Antibody Fv replacements against UPF0235 protein CRD36_13150

The target was UPF0235 protein CRD36_13150 from Alphaproteobacteria: MPLTPQEKGVRLAIRLTPKASKNGFGAVEQTADGGAQVKAYVTTVPEDGKANKSLIKLLSKALKIPASQISVASGQTNRNKQILFDGAPDELMRRLGHWIEDLTP

The starting design, with each chain numbered sequentially: VH: EVQLVQSGAEVKEPGSSVKVSCKASGGNFRRRAFSWVRQAPGQGLEWMGVIDLKKRTTNYAQKFQGRVTITADESTTTVYMELSSLRSDDTALYYCARQFSFYNSRNHLVIILDPWGQGTLVTVSS VL: AIRMTQSPSSLSASVGDRVTITCRASQSIGTSLNWYQQKPGKAPKVLIYGATSLDSGVPSRFSGSGSGTDFTLTISRLQPEDFATYYCQQYYSTELSFGGGTKVEIK

All structures and binding effects here were computed, and none were measured in a lab.

Trial 1. Let's talk about heavy F100L, which was predicted to hurt binding badly. Phe100, in CDR-H3, had rested against Gly97, His98 and Glu101 on a target helix, and with leucine no reliable complex emerged. Glycine leaves a helix surface open, and a flat ring probably covered that patch better than a branched side chain could. The starting design stayed the working design.

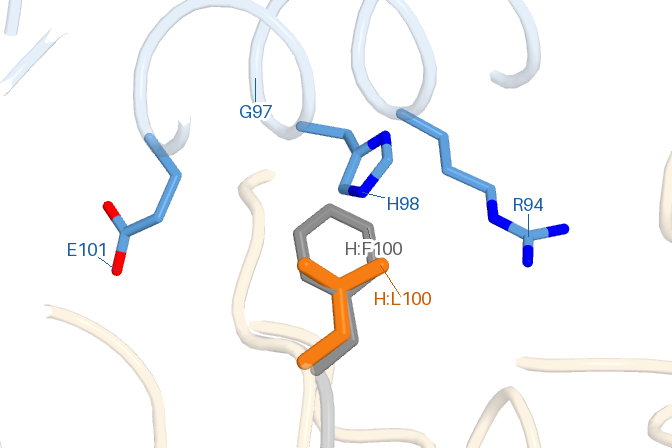
Heavy F100L near target Gly97, His98 and Glu101, with the old side chain gray, the new one orange and target residues blue. These views use one predicted model apiece and draw its polar contacts as dashes; the text goes by what most predictions agree on, which may be fewer bonds.

Trial 2. If I had to sum up the prediction for heavy R31S in a word, it'd be better. Arg31, in CDR-H1, had leaned on target Thr104. Serine sat against target Glu101 and hydrogen-bonded to its backbone, suggesting that a short polar side chain suited this end of the helix. The replacement was kept.

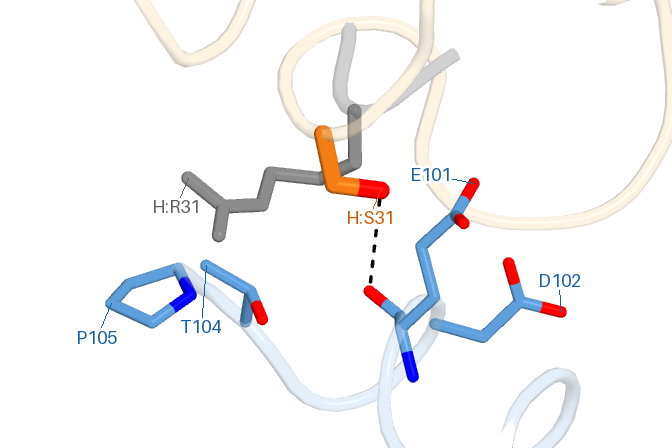
Heavy R31S with target Glu101, Asp102 and Thr104.

Trial 3. I checked the prediction for heavy R32S, and it looked like a major downgrade. Arg32 had formed salt bridges with target Glu101 and Asp102, whereas the serine variant had no trustworthy pose. Serine presumably lacked the reach and charge to serve that acidic pair, and it was dropped.

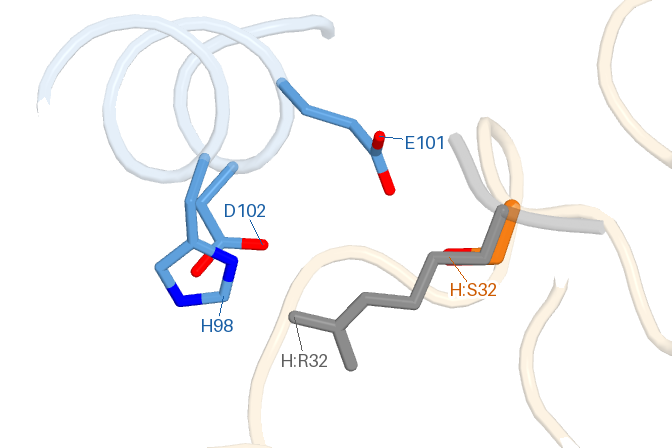
Heavy R32S, laid onto the earlier design's pose, with target Glu101 and Asp102.

Trial 4. Relative to the working design, heavy S105G strengthened the modelled association and was carried forward. Ser105, in CDR-H3, had touched target Pro89 and Asp90, hydrogen-bonding to Asp90 through both side chain and backbone. Glycine kept only the backbone bond, so the contacts don't explain the gain. It may have let the loop settle more comfortably.

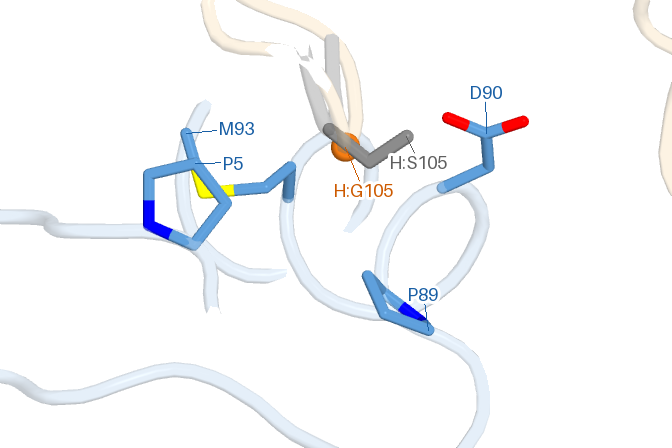
Heavy S105G with target Pro89 and Asp90.

Trial 5. Heavy G105K was predicted to reduce affinity, so glycine stayed. Lysine retained the backbone bond to target Asp90 and added packing against Pro89 and Asp90, but no salt bridge. Light Tyr49 also gained a hydrogen bond to the target Asp90 backbone, and light Ser56 one to target Glu91. Extra contacts didn't help, perhaps because the loop needed glycine's small size or flexibility.

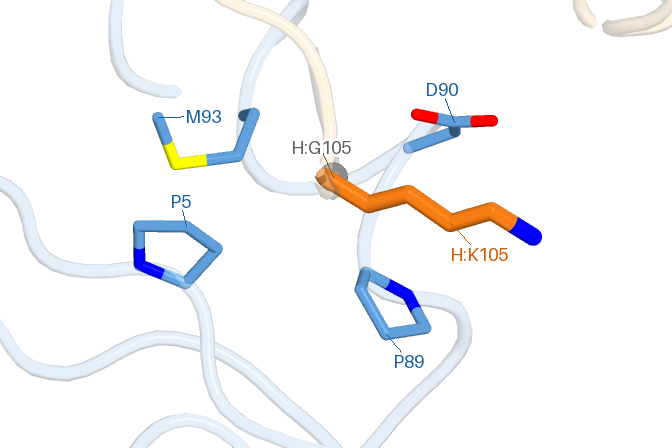
Heavy G105K with target Pro89 and Asp90.

Trial 6. Light D55E left the binder about equally potent in the prediction. Asp55, in CDR-L2, had formed a salt bridge with target Arg94, and glutamate preserved it while adding some packing. Either acid apparently did the job, and the working design kept aspartate.

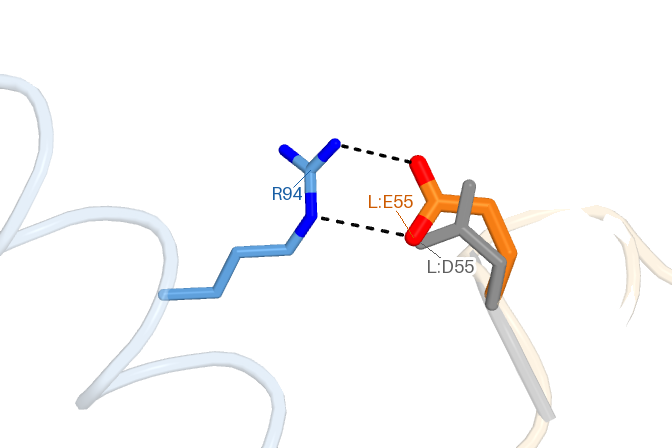
Light D55E with target Arg94.

Trial 7. Let's talk about heavy R32K/light Y92K, a pair predicted to help binding. Heavy Lys32 maintained arginine's salt bridges to target Glu101 and Asp102, while light position 92, in CDR-L3, had no consistent target contact before or after. The contacts don't account for the gain, and neither replacement can be credited alone. Both joined the working design.

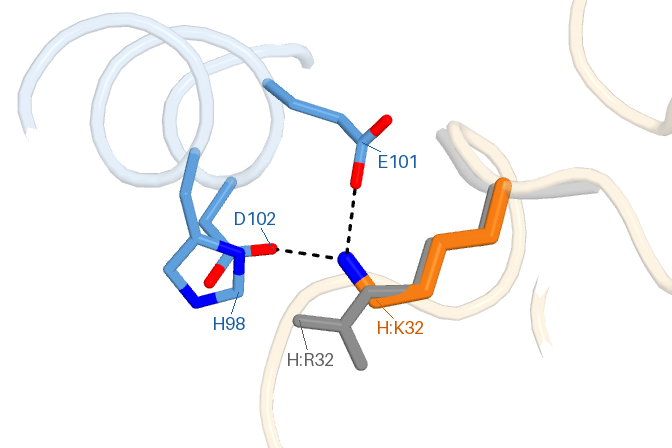
Heavy R32K with target Glu101 and Asp102.

Trial 8. Summed up briefly, the prediction for heavy R30L/F100R was much worse. Heavy Arg30 had only grazed target Pro105, and leucine made no lasting contact. Heavy Arg100 still touched target His98 and formed salt bridges with Glu101 and Asp102, but lost the ring's packing on Gly97 and Glu101. Heavy Arg98, Ser101 and Phe102 picked up contacts, while heavy Asn28 lost its hold on target Asp102 and Thr104. Given trial 1, I suspect the missing ring, though this pair didn't isolate it. Neither was kept.

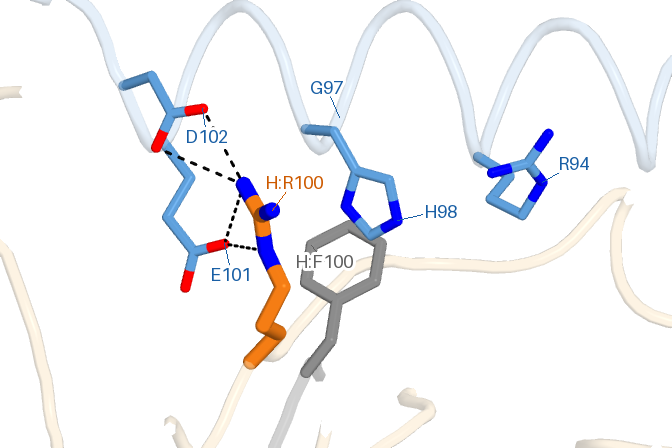
Heavy F100R with target Gly97, His98, Glu101 and Asp102.

Trial 9. Checked computationally, heavy K32S/light Y91F looked like a severe downgrade and was discarded. Heavy Lys32 had paired with target Glu101 and Asp102, light Tyr91 had made no regular contact, and the variant gave no dependable pose. Serine at heavy 32 had done the same alone in trial 3, making the lost charge the likelier cause.

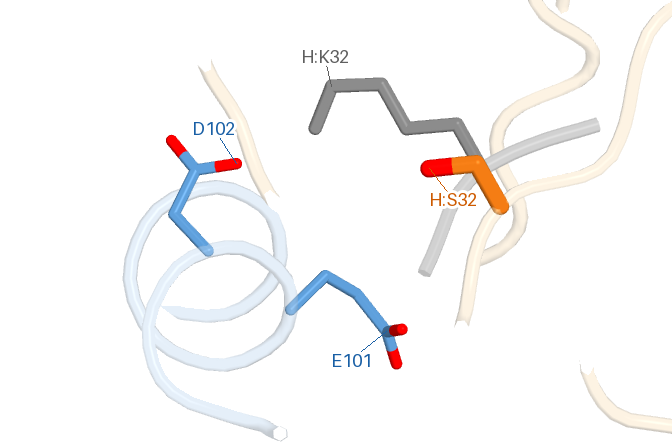
Heavy K32S with target Glu101 and Asp102.

Trial 10. Relative to the working design, heavy R30V did not appreciably alter the predicted association. Arginine's faint touch on target Pro105 disappeared, and valine offered nothing in its place. This position seemed peripheral, which also pointed toward heavy F100R as the trouble in trial 8. Arginine stayed.

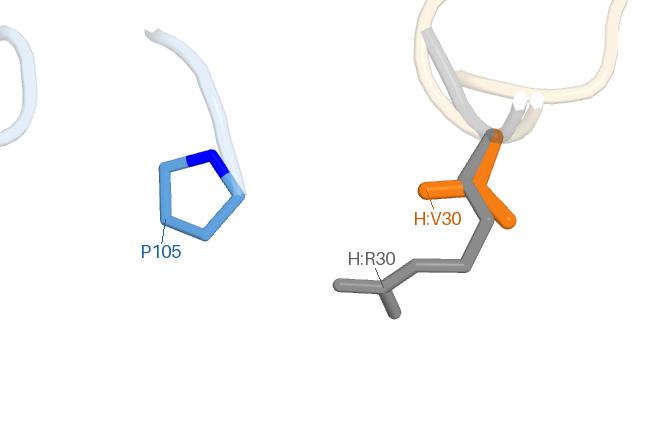
Heavy R30V with target Pro105.

Trial 11. Light S56D was predicted to roughly preserve affinity and wasn't adopted. Ser56 had just brushed target Glu91, and aspartate put a like charge nearby. Solvent at the edge of the interface may have softened the repulsion.

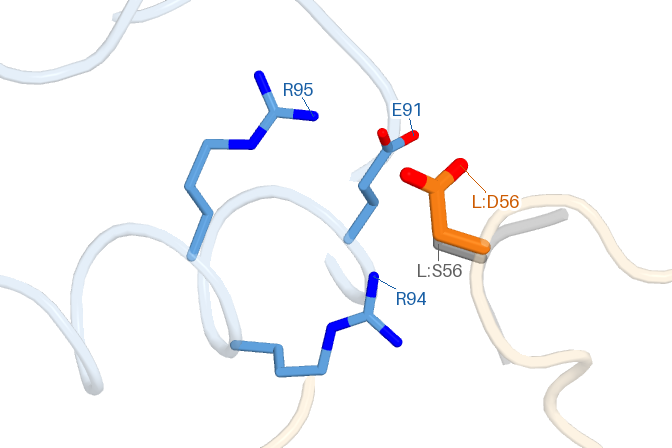
Light S56D with target Glu91, Arg94 and Arg95.

Trial 12. Heavy S31L/N107K rendered the binder far less potent in the prediction. Heavy Leu31 still touched target Thr104 but lost serine's hydrogen bond and packing with Glu101. Heavy 107, in CDR-H3, lay against target Pro5 as either residue. Heavy Asn28 lost its packing on target Asp102 and its bond to the Thr104 backbone, although light Tyr49 gained contacts with target Asp90 and Arg94. Bulky leucine may have displaced CDR-H1, but the lysine could have contributed too. Both were dropped.

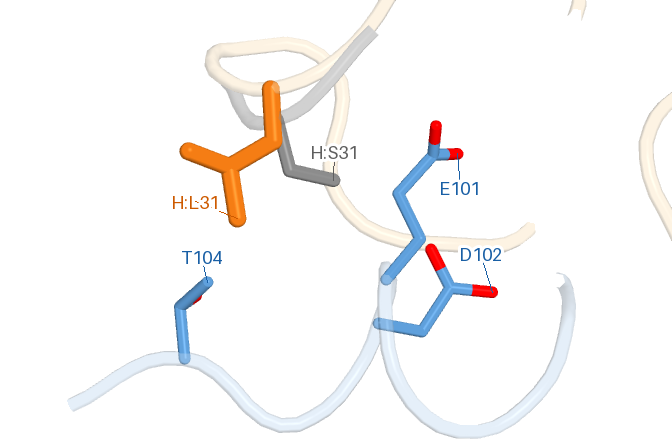
Heavy S31L with target Glu101, Asp102 and Thr104.

Trial 13. Let's talk about heavy R106N/light S56E, which made little difference to predicted binding. Heavy 106 only skimmed target Asp90 either way. Light Glu56 traded serine's slight contact with target Glu91 for a salt bridge to Arg95. Exposed salt bridges often yield little, which may have applied here, or the replacements may have offset each other. The working design was unchanged.

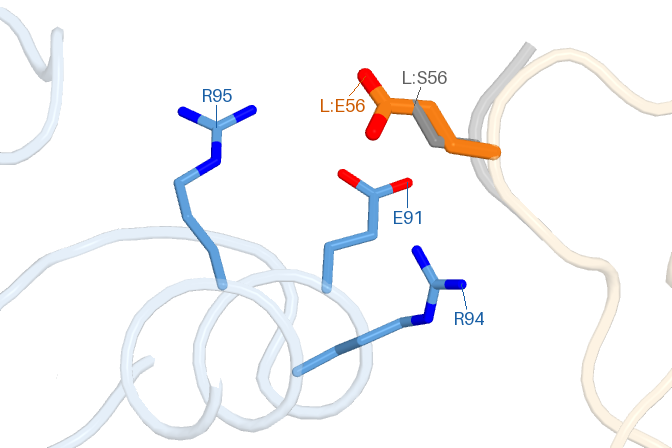
Light S56E with target Glu91, Arg94 and Arg95.

Trial 14. In a word, the prediction for heavy K32R/G105S was worse. Heavy Arg32 paired with target Asp102 but missed Glu101, which lysine had reached. Heavy Ser105 regained its packing on target Pro89 and Asp90 and its side-chain bond to Asp90. The decline agreed with trial 4's preference for glycine, though the share due to each reversion remained unclear. Neither was retained.

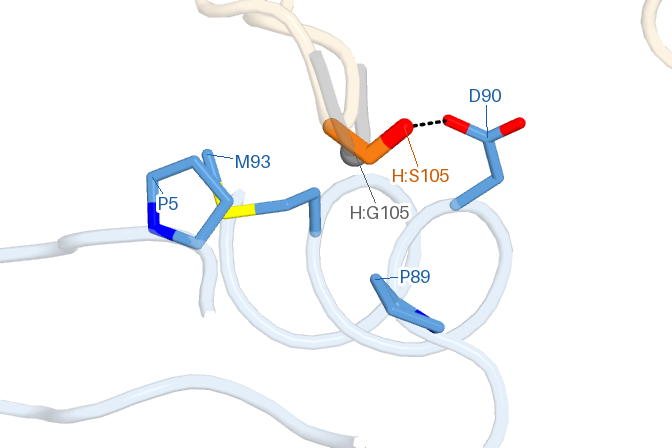
Heavy G105S with target Pro89 and Asp90.

Trial 15. I checked light S53G, and the prediction looked like a wash. Ser53, in CDR-L2, had hydrogen-bonded to target Asp90, while glycine made no persistent contact. That bond apparently contributed little, though serine stayed in the working design.

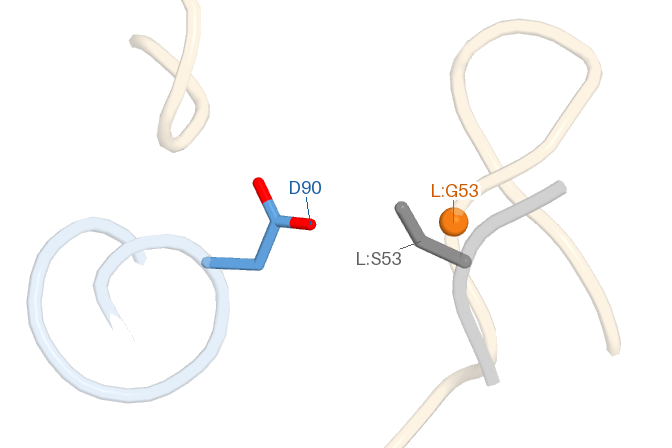
Light S53G with target Asp90.

Trial 16. Relative to the working design, heavy S31G weakened the predicted association and was not kept. Serine had hydrogen-bonded to the target Glu101 backbone and nestled against Glu101 and Thr104, which glycine hardly reached. Small size alone therefore seemed insufficient, and the hydroxyl was the likely advantage over arginine, leucine and glycine.

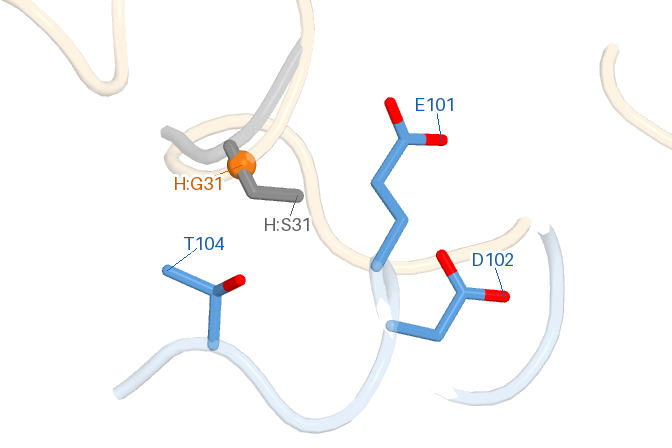
Heavy S31G with target Glu101, Asp102 and Thr104.

The best design overall came from trial 7 and carried heavy R31S/R32K/S105G with light Y92K. It had a confidently modelled interface and was predicted to bind far better than the start: VH: EVQLVQSGAEVKEPGSSVKVSCKASGGNFRSKAFSWVRQAPGQGLEWMGVIDLKKRTTNYAQKFQGRVTITADESTTTVYMELSSLRSDDTALYYCARQFSFYNGRNHLVIILDPWGQGTLVTVSS VL: AIRMTQSPSSLSASVGDRVTITCRASQSIGTSLNWYQQKPGKAPKVLIYGATSLDSGVPSRFSGSGSGTDFTLTISRLQPEDFATYYCQQYKSTELSFGGGTKVEIK

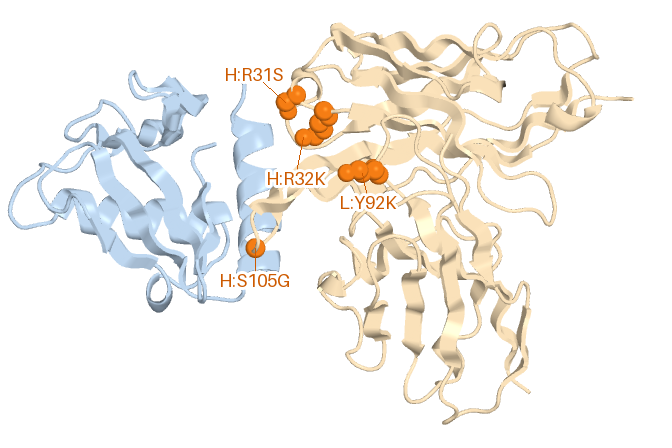
The whole final complex, with the target pale blue, the binder pale orange and side chains that differ from the start as orange spheres.

For this target, the predictions favored a binder lying along the helical stretch from Pro89 to Asp102. They favored phenylalanine at heavy 100 over target Gly97, His98 and Glu101, a long positive side chain at heavy 32 facing target Glu101 and Asp102, serine at heavy 31 to bond with the target Glu101 backbone, and glycine at heavy 105 beside target Asp90. Either acid at light 55 suited target Arg94. Heavy Asn28, Arg98, Phe102 and Tyr103 also contacted the target but were never varied, while heavy 30, light 53 and light 56 tolerated change with no predicted gain.

The predictions argued against losing the ring at heavy 100, the charge at heavy 32 or the hydroxyl at heavy 31, and against adding a side chain at heavy 105, even one that brought more contacts.